# Side-chain substitutions in a minibinder for a HEPN domain protein

The target, a HEPN domain-containing protein from Methanobrevibacter: MVHAFVPQHLLDFAEYIQNQEYSAEHYDLQCIDRTIINRAYLSTYLHVQEWILNNGPCNDVKDYSKHDVGYHAAICIALNELNKKAMSKKYADFIELRVDADYNIVTIITPKDAQKALDLAFQIQNALQ

The starting design, a 63-residue minibinder: MKLSKNFENLDDFVDAFMEIVAKYPGIDPMERDIYLLKAMKYYLDNDVGEGALEYIEKLIEKR

This is the structural model for those sequences.
Amino acid sequence: MVHAFVPQHLLDFAEYIQNQEYSAEHYDLQCIDRTIINRAYLSTYLHVQEWILNNGPCNDVKDYSKHDVGYHAAICIALNELNKKAMSKKYADFIELRVDADYNIVTIITPKDAQKALDLAFQIQNALQ
Amino acid sequence: MKLSKNFENLDDFVDAFMEIVAKYPGIDPMERDIYLLKAMKYYLDNDVGEGALEYIEKLIEKR
Repeated sequence: MVHAFVPQHLLDFAEYIQNQEYSAEHYDLQCIDRTIINRAYLSTYLHVQEWILNNGPCNDVKDYSKHDVGYHAAICIALNELNKKAMSKKYADFIELRVDADYNIVTIITPKDAQKALDLAFQIQNALQ
Repeated sequence: MKLSKNFENLDDFVDAFMEIVAKYPGIDPMERDIYLLKAMKYYLDNDVGEGALEYIEKLIEKR
């Protein structure tokens, strides 16, 4: 029987990746941490978007702003408009971490950063049920 | 527009932010959104909209 895909499956996979043993001879360890951040963020993005659409009056997260911002910034605006300011701030922190992990090849991403991403994902998703 | 007081709502704050960004060519939409989020976080943390815009304009100037 086919089950529905849910954002939690991505977060579960990010935790699975973190808990494996890796040989530095075969894997770049920073790539592992960046992948954990990437999957945890996408899990949180999908969860929060669904929460906003289910708990607010708009049919698109972009409808919470008069300005043409990207979807990720629009989520922060929508959370603020729905009186979730603490989660909006955490989500903004997560966006910055995700942008570093995905695009900033100069910065060094560490297991501590990957753990911060997992913590943010759990905190935000647990607060927005 | 002169920003001498806190904003009544988030849209007014974002309006003022967009006017600041318009003064600086070469900022793409993803970079702009990151600056917006930093400014919003500052505003939410400190309840001072004018301070948040001054903070973010200094960051943009130094980029």

The site comprised a target loop, S65 to G70, and neighboring helices bearing both nonpolar residues (A73, C76, I77, I95) and charged ones (K89, D93, E96). The binder's first helix lay against K66, H67, I77 and N80, while its second ran from the loop across to the charged patch. Throughout, residues numbered 45 or below belong to the binder, and those numbered 62 or above to the target.

All structures and binding effects described here were computed, and none was measured in a laboratory. Each round compared a variant with the incumbent, the best design up to that point.

## Round 1: D45H

D45H was predicted to stabilize the complex. On the second helix, D45 had formed a salt bridge with target K89. Histidine gave this up, but lay against K89 and D93 and hydrogen-bonded to D93. A ring able to donate a hydrogen bond may suit this mixed-charge patch better than a carboxylate. On the first helix, D11 gained hydrogen bonds to the target loop. The variant became the incumbent.

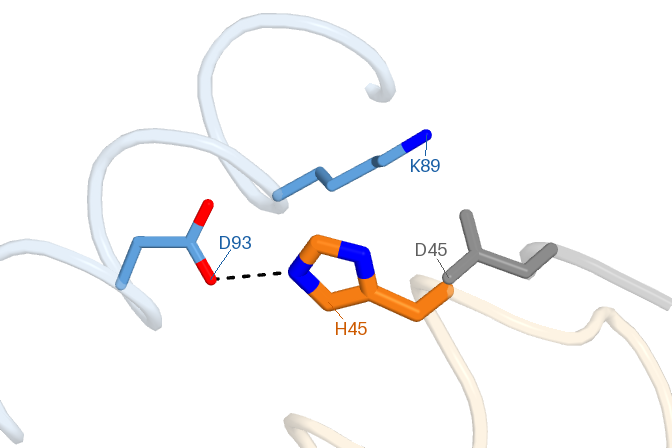
D45H beside K89 and D93, with the old side chain in gray, the new one in orange and target residues in blue. In every panel, a dashed line is a polar contact in that particular model; the description keeps to bonds found in a majority of the models.

## Round 2: D11Y+M40F

This pair was predicted to destabilize the complex severely. D11 had hydrogen-bonded to target S65 and the K66 backbone, while M40 had covered A73, C76 and I77. The variant could not be placed reliably on the target. Either aromatic ring may have been too bulky for its position.

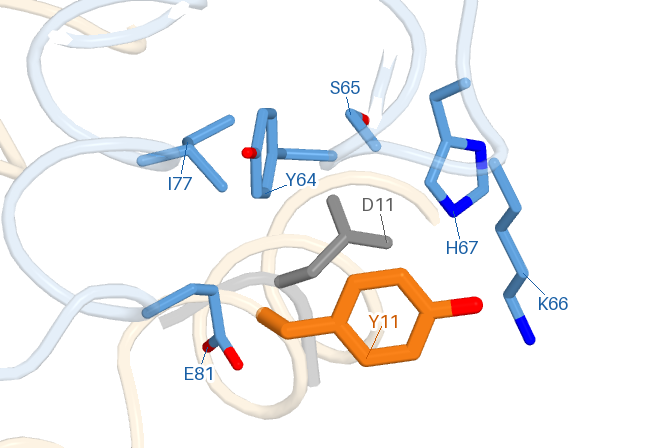
D11Y with target S65, K66, H67 and I77.

## Round 3: D11R+L44R

Strong destabilization was predicted for D11R+L44R, and no dependable binding arrangement emerged. D11 had lain by target K66, and L44, on the second helix, against K89. Each arginine would bring positive charge near a lysine, so repulsion was a plausible cause, though the two effects could not be separated.

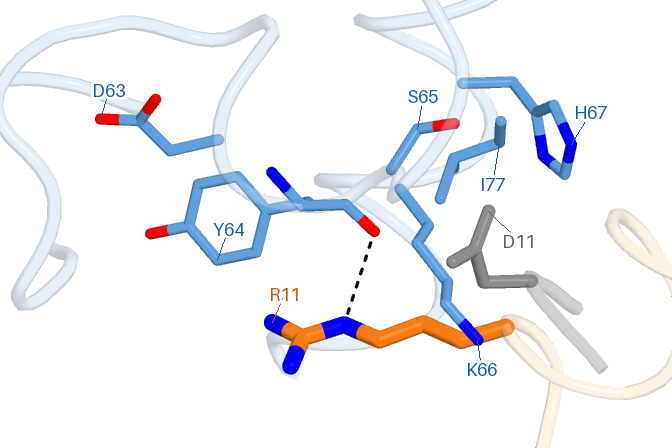
D11R with target S65, K66 and H67.

## Round 4: R32Q

R32Q was predicted to destabilize the complex. From the second helix, R32 had hydrogen-bonded to the backbone of target D68, whereas glutamine kept no consistent contact. The shorter, neutral side chain probably could not reach the loop, and the incumbent stood.

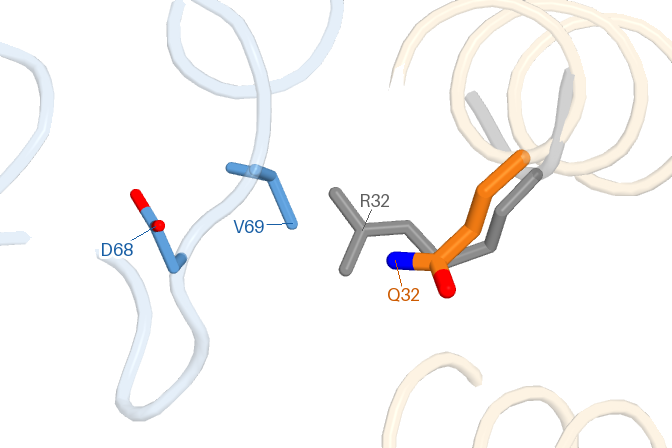
R32Q near target D68 and V69.

## Round 5: L10K+L37A

The prediction for L10K+L37A was a greatly destabilized complex. L10 had rested on target C76, I77 and N80, and L37 on A73 and I95. The variant's position was too uncertain to assign contacts. Lysine would put charge on a largely nonpolar patch and alanine would leave a gap, and either might have been costly.

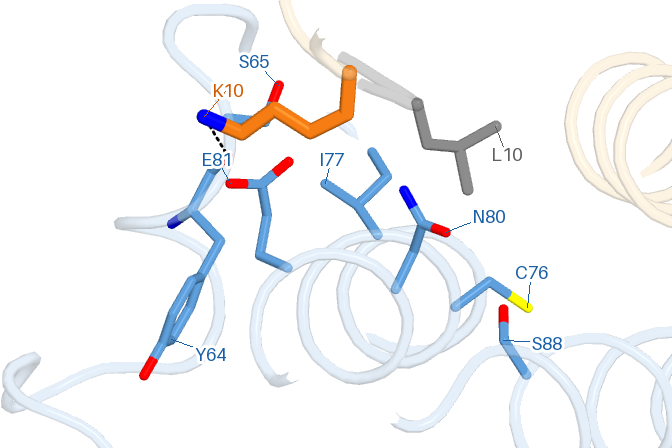
L10K with target C76, I77 and N80.

## Round 6: L10V+L44V

Together, these substitutions were predicted to destabilize the complex markedly. V10 kept target I77 but exchanged C76 and N80 for E81, and V44 touched K85 instead of K89. Binder D11 lost its hold on S65, and D12 its salt bridge with K66. The shorter side chains apparently let the binder settle differently.

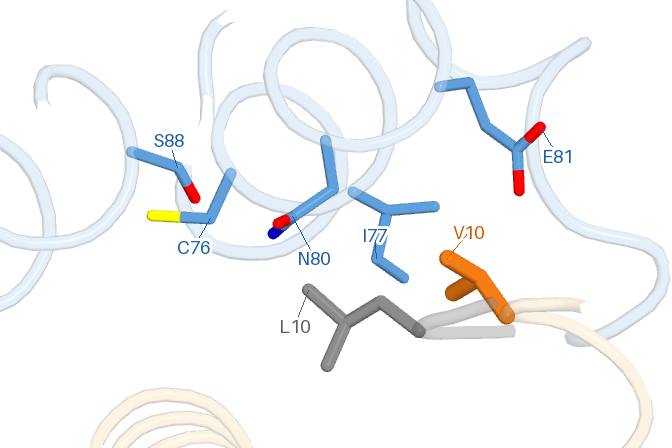
L10V with target C76, I77, N80 and E81.

## Round 7: L10M+L44N

A large loss of stability was predicted for L10M+L44N. Of leucine's target partners, M10 retained only N80. N44 left K89 to touch K85 and hydrogen-bond to N80, and the binder's links to S65 and K66 changed as in round 6. The new hydrogen bond did not appear to compensate for the lost nonpolar packing.

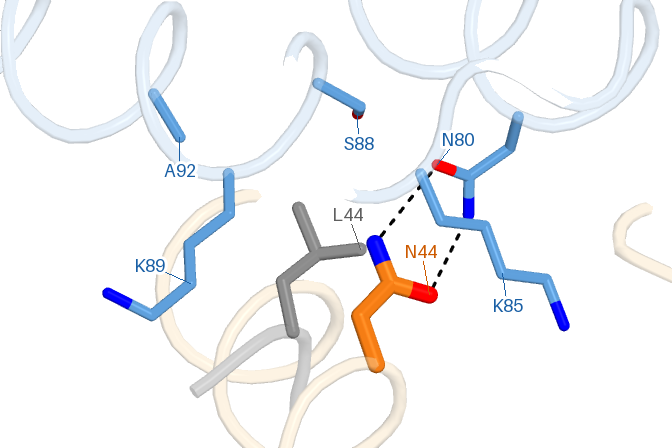
L44N with target N80, K85 and K89.

## Round 8: V14N+L37W

V14N+L37W was predicted to be highly destabilizing, leaving no trustworthy model of the complex. V14, on the first helix, had touched target H67 and I77, and L37 had fitted against A73 and I95. Tryptophan may have overfilled that space, although the polar asparagine could also have contributed.

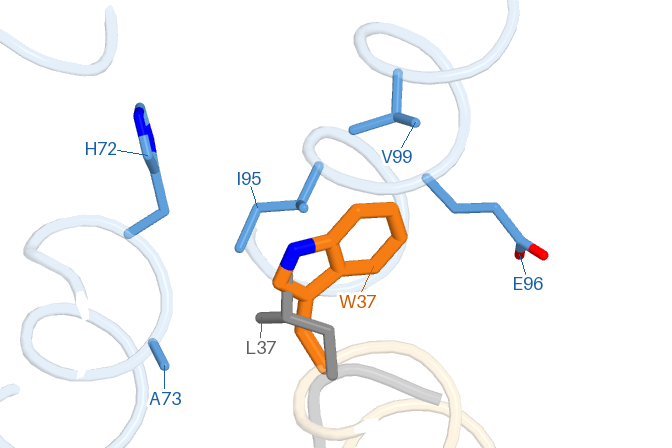
L37W with target H72, A73, I95 and E96.

## Round 9: D11F

On its own, D11F was predicted to destabilize the complex greatly. Phenylalanine could not reproduce aspartate's hydrogen bonds to target S65 and K66, and lay against E81 instead. The D12–K66 salt bridge and the V14–I77 contact also disappeared. A large ring seemed to fit poorly beside the loop, which might also explain round 2.

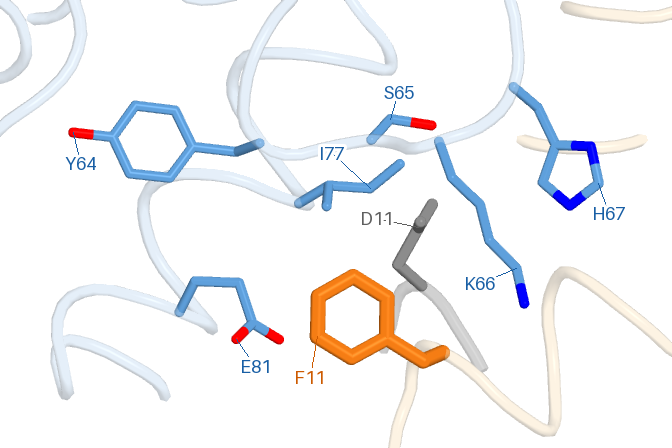
D11F with target S65, K66, I77 and E81.

## Round 10: M18Q

M18Q was predicted to cause pronounced destabilization. On the first helix, M18 had lain against target H67, which glutamine only grazed. Binder V14 lost I77, and D33 lost its hydrogen bond to the G70 backbone. Methionine's flexible, nonpolar chain probably seated the loop better than an amide of similar length.

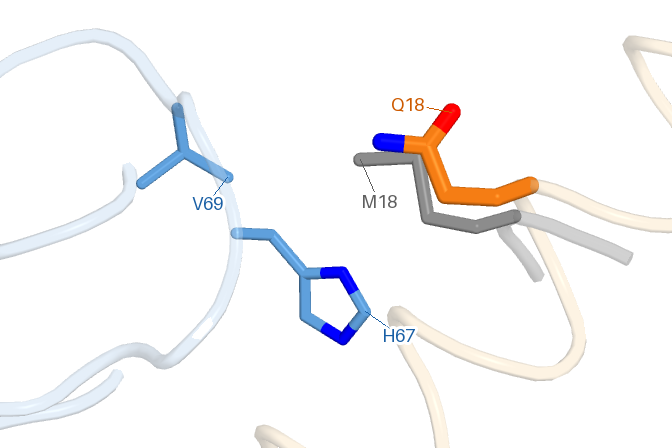
M18Q near target H67 and V69.

## Round 11: H45N

With H45N, the complex was predicted to be far less stable. Asparagine lost histidine's packing and hydrogen bond with target D93 and scarcely reached K89. A new salt bridge from binder K41 to D93 did not make up the difference. The benefit in round 1 therefore seemed to depend on histidine's reach and shape, beyond the removal of a negative charge.

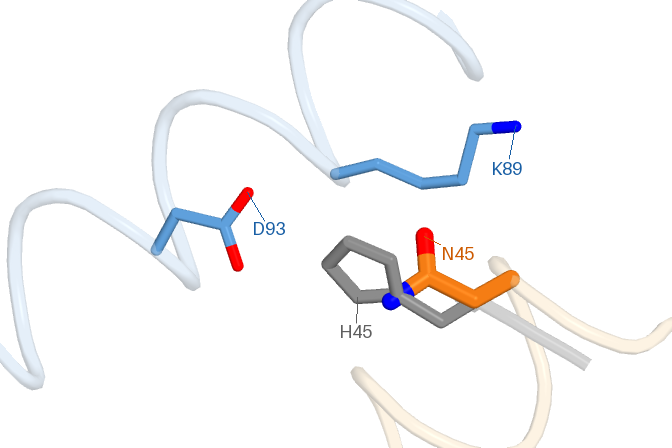
H45N beside target K89 and D93.

## Round 12: L10I+L44Y

This combination was predicted to destabilize the complex substantially. I10 touched target I77 and E81, as valine had, while Y44 left K89 to lie against N80 and hydrogen-bond to it. The D11–S65 and D12–K66 links were lost again. Rounds 6, 7 and 12 thus suggested a shared, less favorable seating, without showing whether position 10 or 44 caused it.

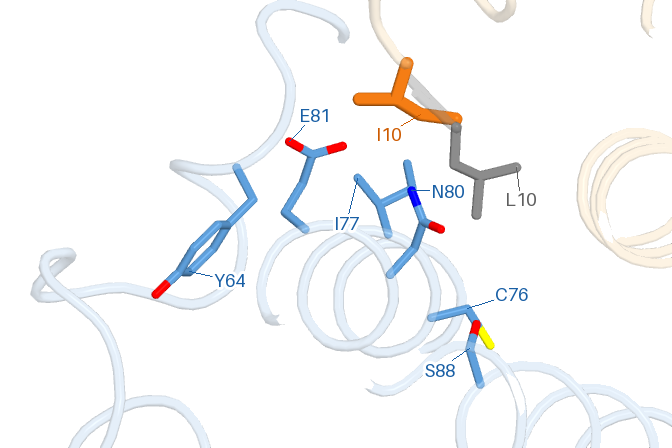
L10I with target C76, I77, N80 and E81.

## Round 13: D11T+V14I

D11T+V14I was predicted to leave the stability of the complex essentially unchanged, so the incumbent was retained. Threonine lost the hydrogen bonds to target S65 and K66 and only brushed E81, while I14 kept valine's contacts with H67 and I77. Unless isoleucine offset a loss, those bonds were dispensable, and small size may have mattered more at position 11.

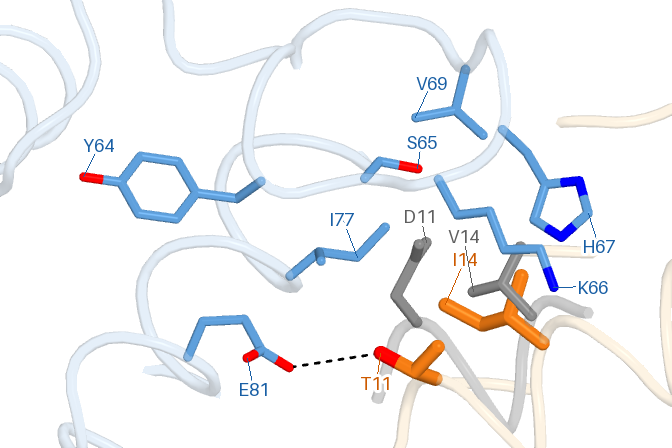
D11T+V14I with target S65, K66, H67, I77 and E81.

## Round 14: D33Y+K41H

Severe destabilization was predicted for D33Y+K41H. On the second helix, D33 had hydrogen-bonded to the backbone of target G70, and K41 had lain along A92, D93 and E96, forming a salt bridge with E96. The variant had no well-defined placement. Tyrosine may have crowded the loop, or the shorter, mostly neutral histidine may have served the acidic patch poorly.

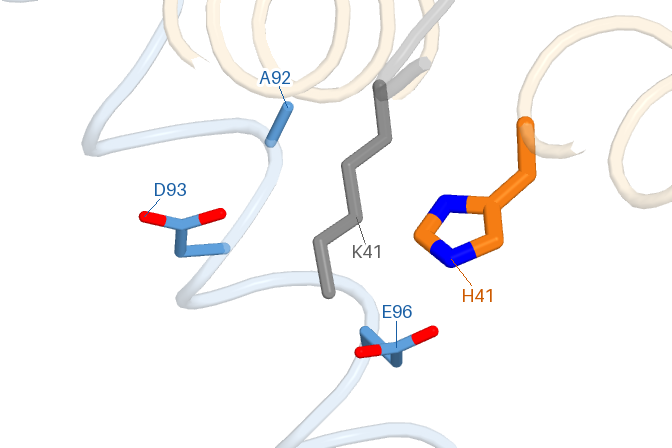
K41H with target A92, D93 and E96, the variant superimposed on the earlier design's pose.

## Round 15: P29K+L37I

P29K+L37I was predicted to stabilize the complex. P29, on the second helix, had made no lasting target contact. Lysine reached D68 and formed a salt bridge, although it also approached the like-charged K62. I37 kept leucine's partners, A73 and I95, and binder K38 gained a salt bridge with E96. The added charge pairs offered a plausible explanation, but neither substitution was tested alone. Both passed into the new incumbent.

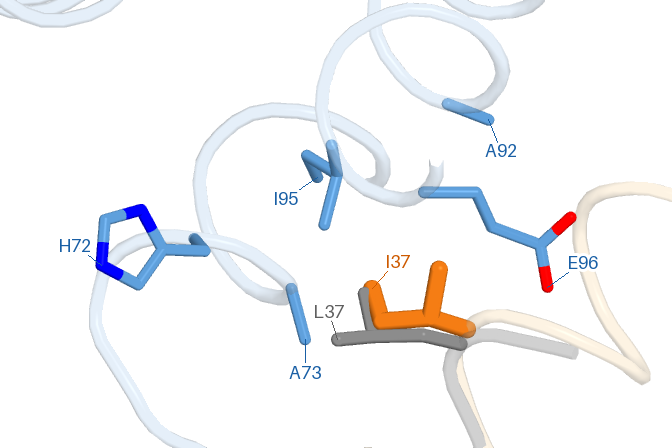
L37I with target A73, I95 and E96.

## Round 16: V14A+K41R

The complex was predicted to be stabilized by V14A+K41R. Alanine gave up valine's contact with target I77 and hardly met H67. K41 had by then formed salt bridges with both D93 and E96, whereas arginine kept D93, released E96 and lay against A92. Its broad guanidinium group may have fitted there better, or alanine may have eased crowding, but the contacts did not clearly explain the gain. Both substitutions were carried forward.

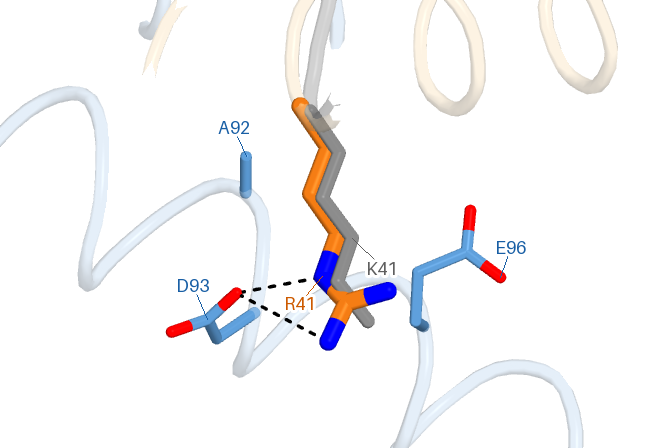
K41R with target A92, D93 and E96.

## Round 17: L44F

L44F was predicted to destabilize the complex. Phenylalanine retained leucine's contacts with target S88 and K89 and added A92, but binder M40 lost A73. The larger ring may have nudged the second helix out of place despite touching more of the target. Leucine was kept.

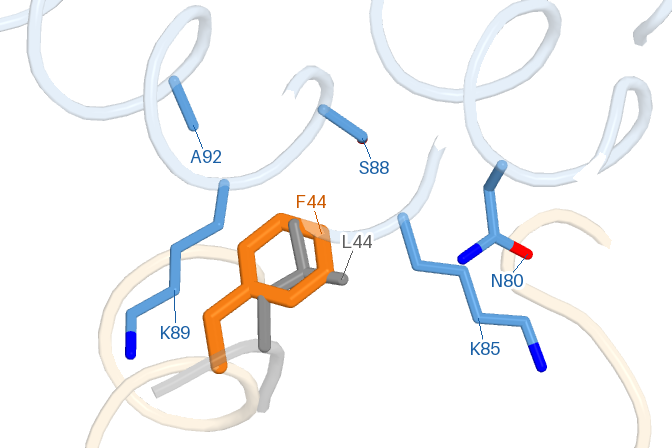
L44F with target S88, K89 and A92.

## Round 18: M18Y

A less stable complex was predicted for M18Y. Tyrosine still rested on target H67, but binder D11 lost I77 and M40 lost C76. The rigid ring perhaps preserved the local contact at the expense of the fit nearby, and the incumbent remained.

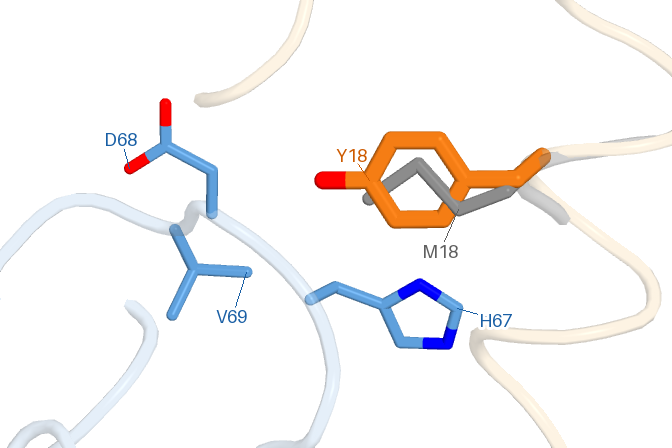
M18Y with target H67, D68 and V69.

## Round 19: M18Y+L36V

M18Y+L36V was predicted to destabilize the complex sharply. Y18 now touched target V69 as well as H67. On the second helix, L36 had skimmed V69 and A73, and valine skimmed only A73. Binder K29 lost its packing against D68, and D11 again lost I77. Since M18Y alone had been less damaging, L36V appeared to add to the cost, perhaps by weakening support for the contacts around the target loop.

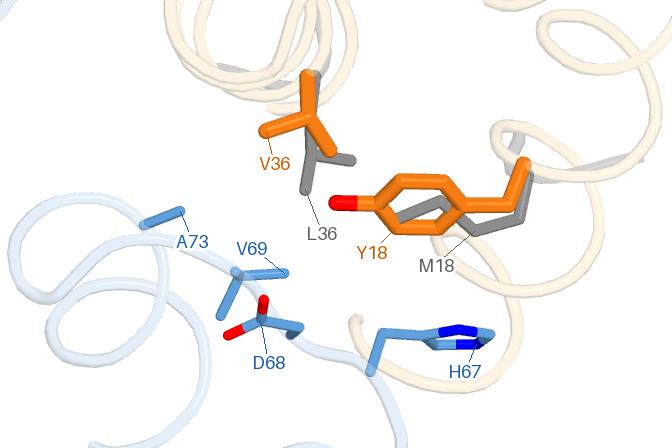
M18Y+L36V with target H67, D68, V69 and A73.

## The resulting design

The best design was the incumbent from round 16, carrying V14A+P29K+L37I+K41R+D45H. It was predicted to form a much more stable complex than the starting design, and its interface was modelled with confidence.

Its sequence: MKLSKNFENLDDFADAFMEIVAKYPGIDKMERDIYLIKAMRYYLHNDVGEGALEYIEKLIEKR

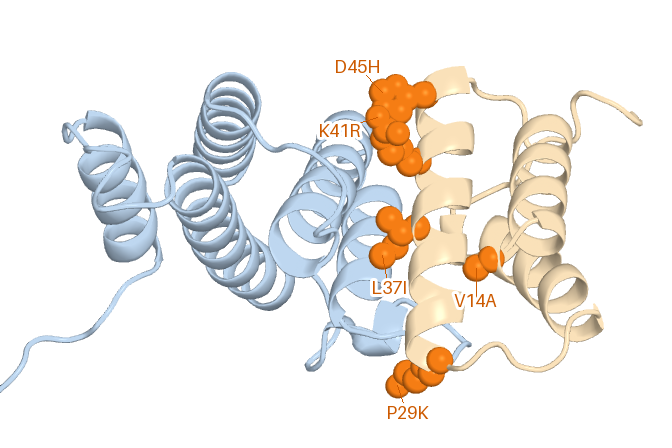
The whole final complex, with the target in pale blue, the binder in pale orange and side chains that differ from the start as orange spheres.

## What the target wants from a binder

The predictions favored medium-sized, nonaromatic hydrophobic side chains against the target's helices: L10 on C76, I77 and N80, I37 on A73 and I95, M40 on A73, C76 and I77, and L44 on S88 and K89. Much of this evidence came from paired substitutions, so individual requirements remained uncertain.

Along the target loop, the favored design combined flexible M18 against H67 with polar partners: D11 for S65 and K66, D15 for K66 and H67, K29 and R32 for D68, and D33 for the G70 backbone. Position 11 accepted a small side chain, and position 14 accommodated alanine, valine or isoleucine in the combinations tried. At the charged patch, the predictions favored long cationic side chains, K38 for E96 and R41 for D93, with H45 spanning K89 and D93.

They argued against aromatic rings at positions 11, 18 and 44, against amides in place of M18, R32 or H45, against changing L10 and L44 together, and probably against shortening L36. An added contact was no guarantee of greater predicted stability when neighboring residues lost their fit.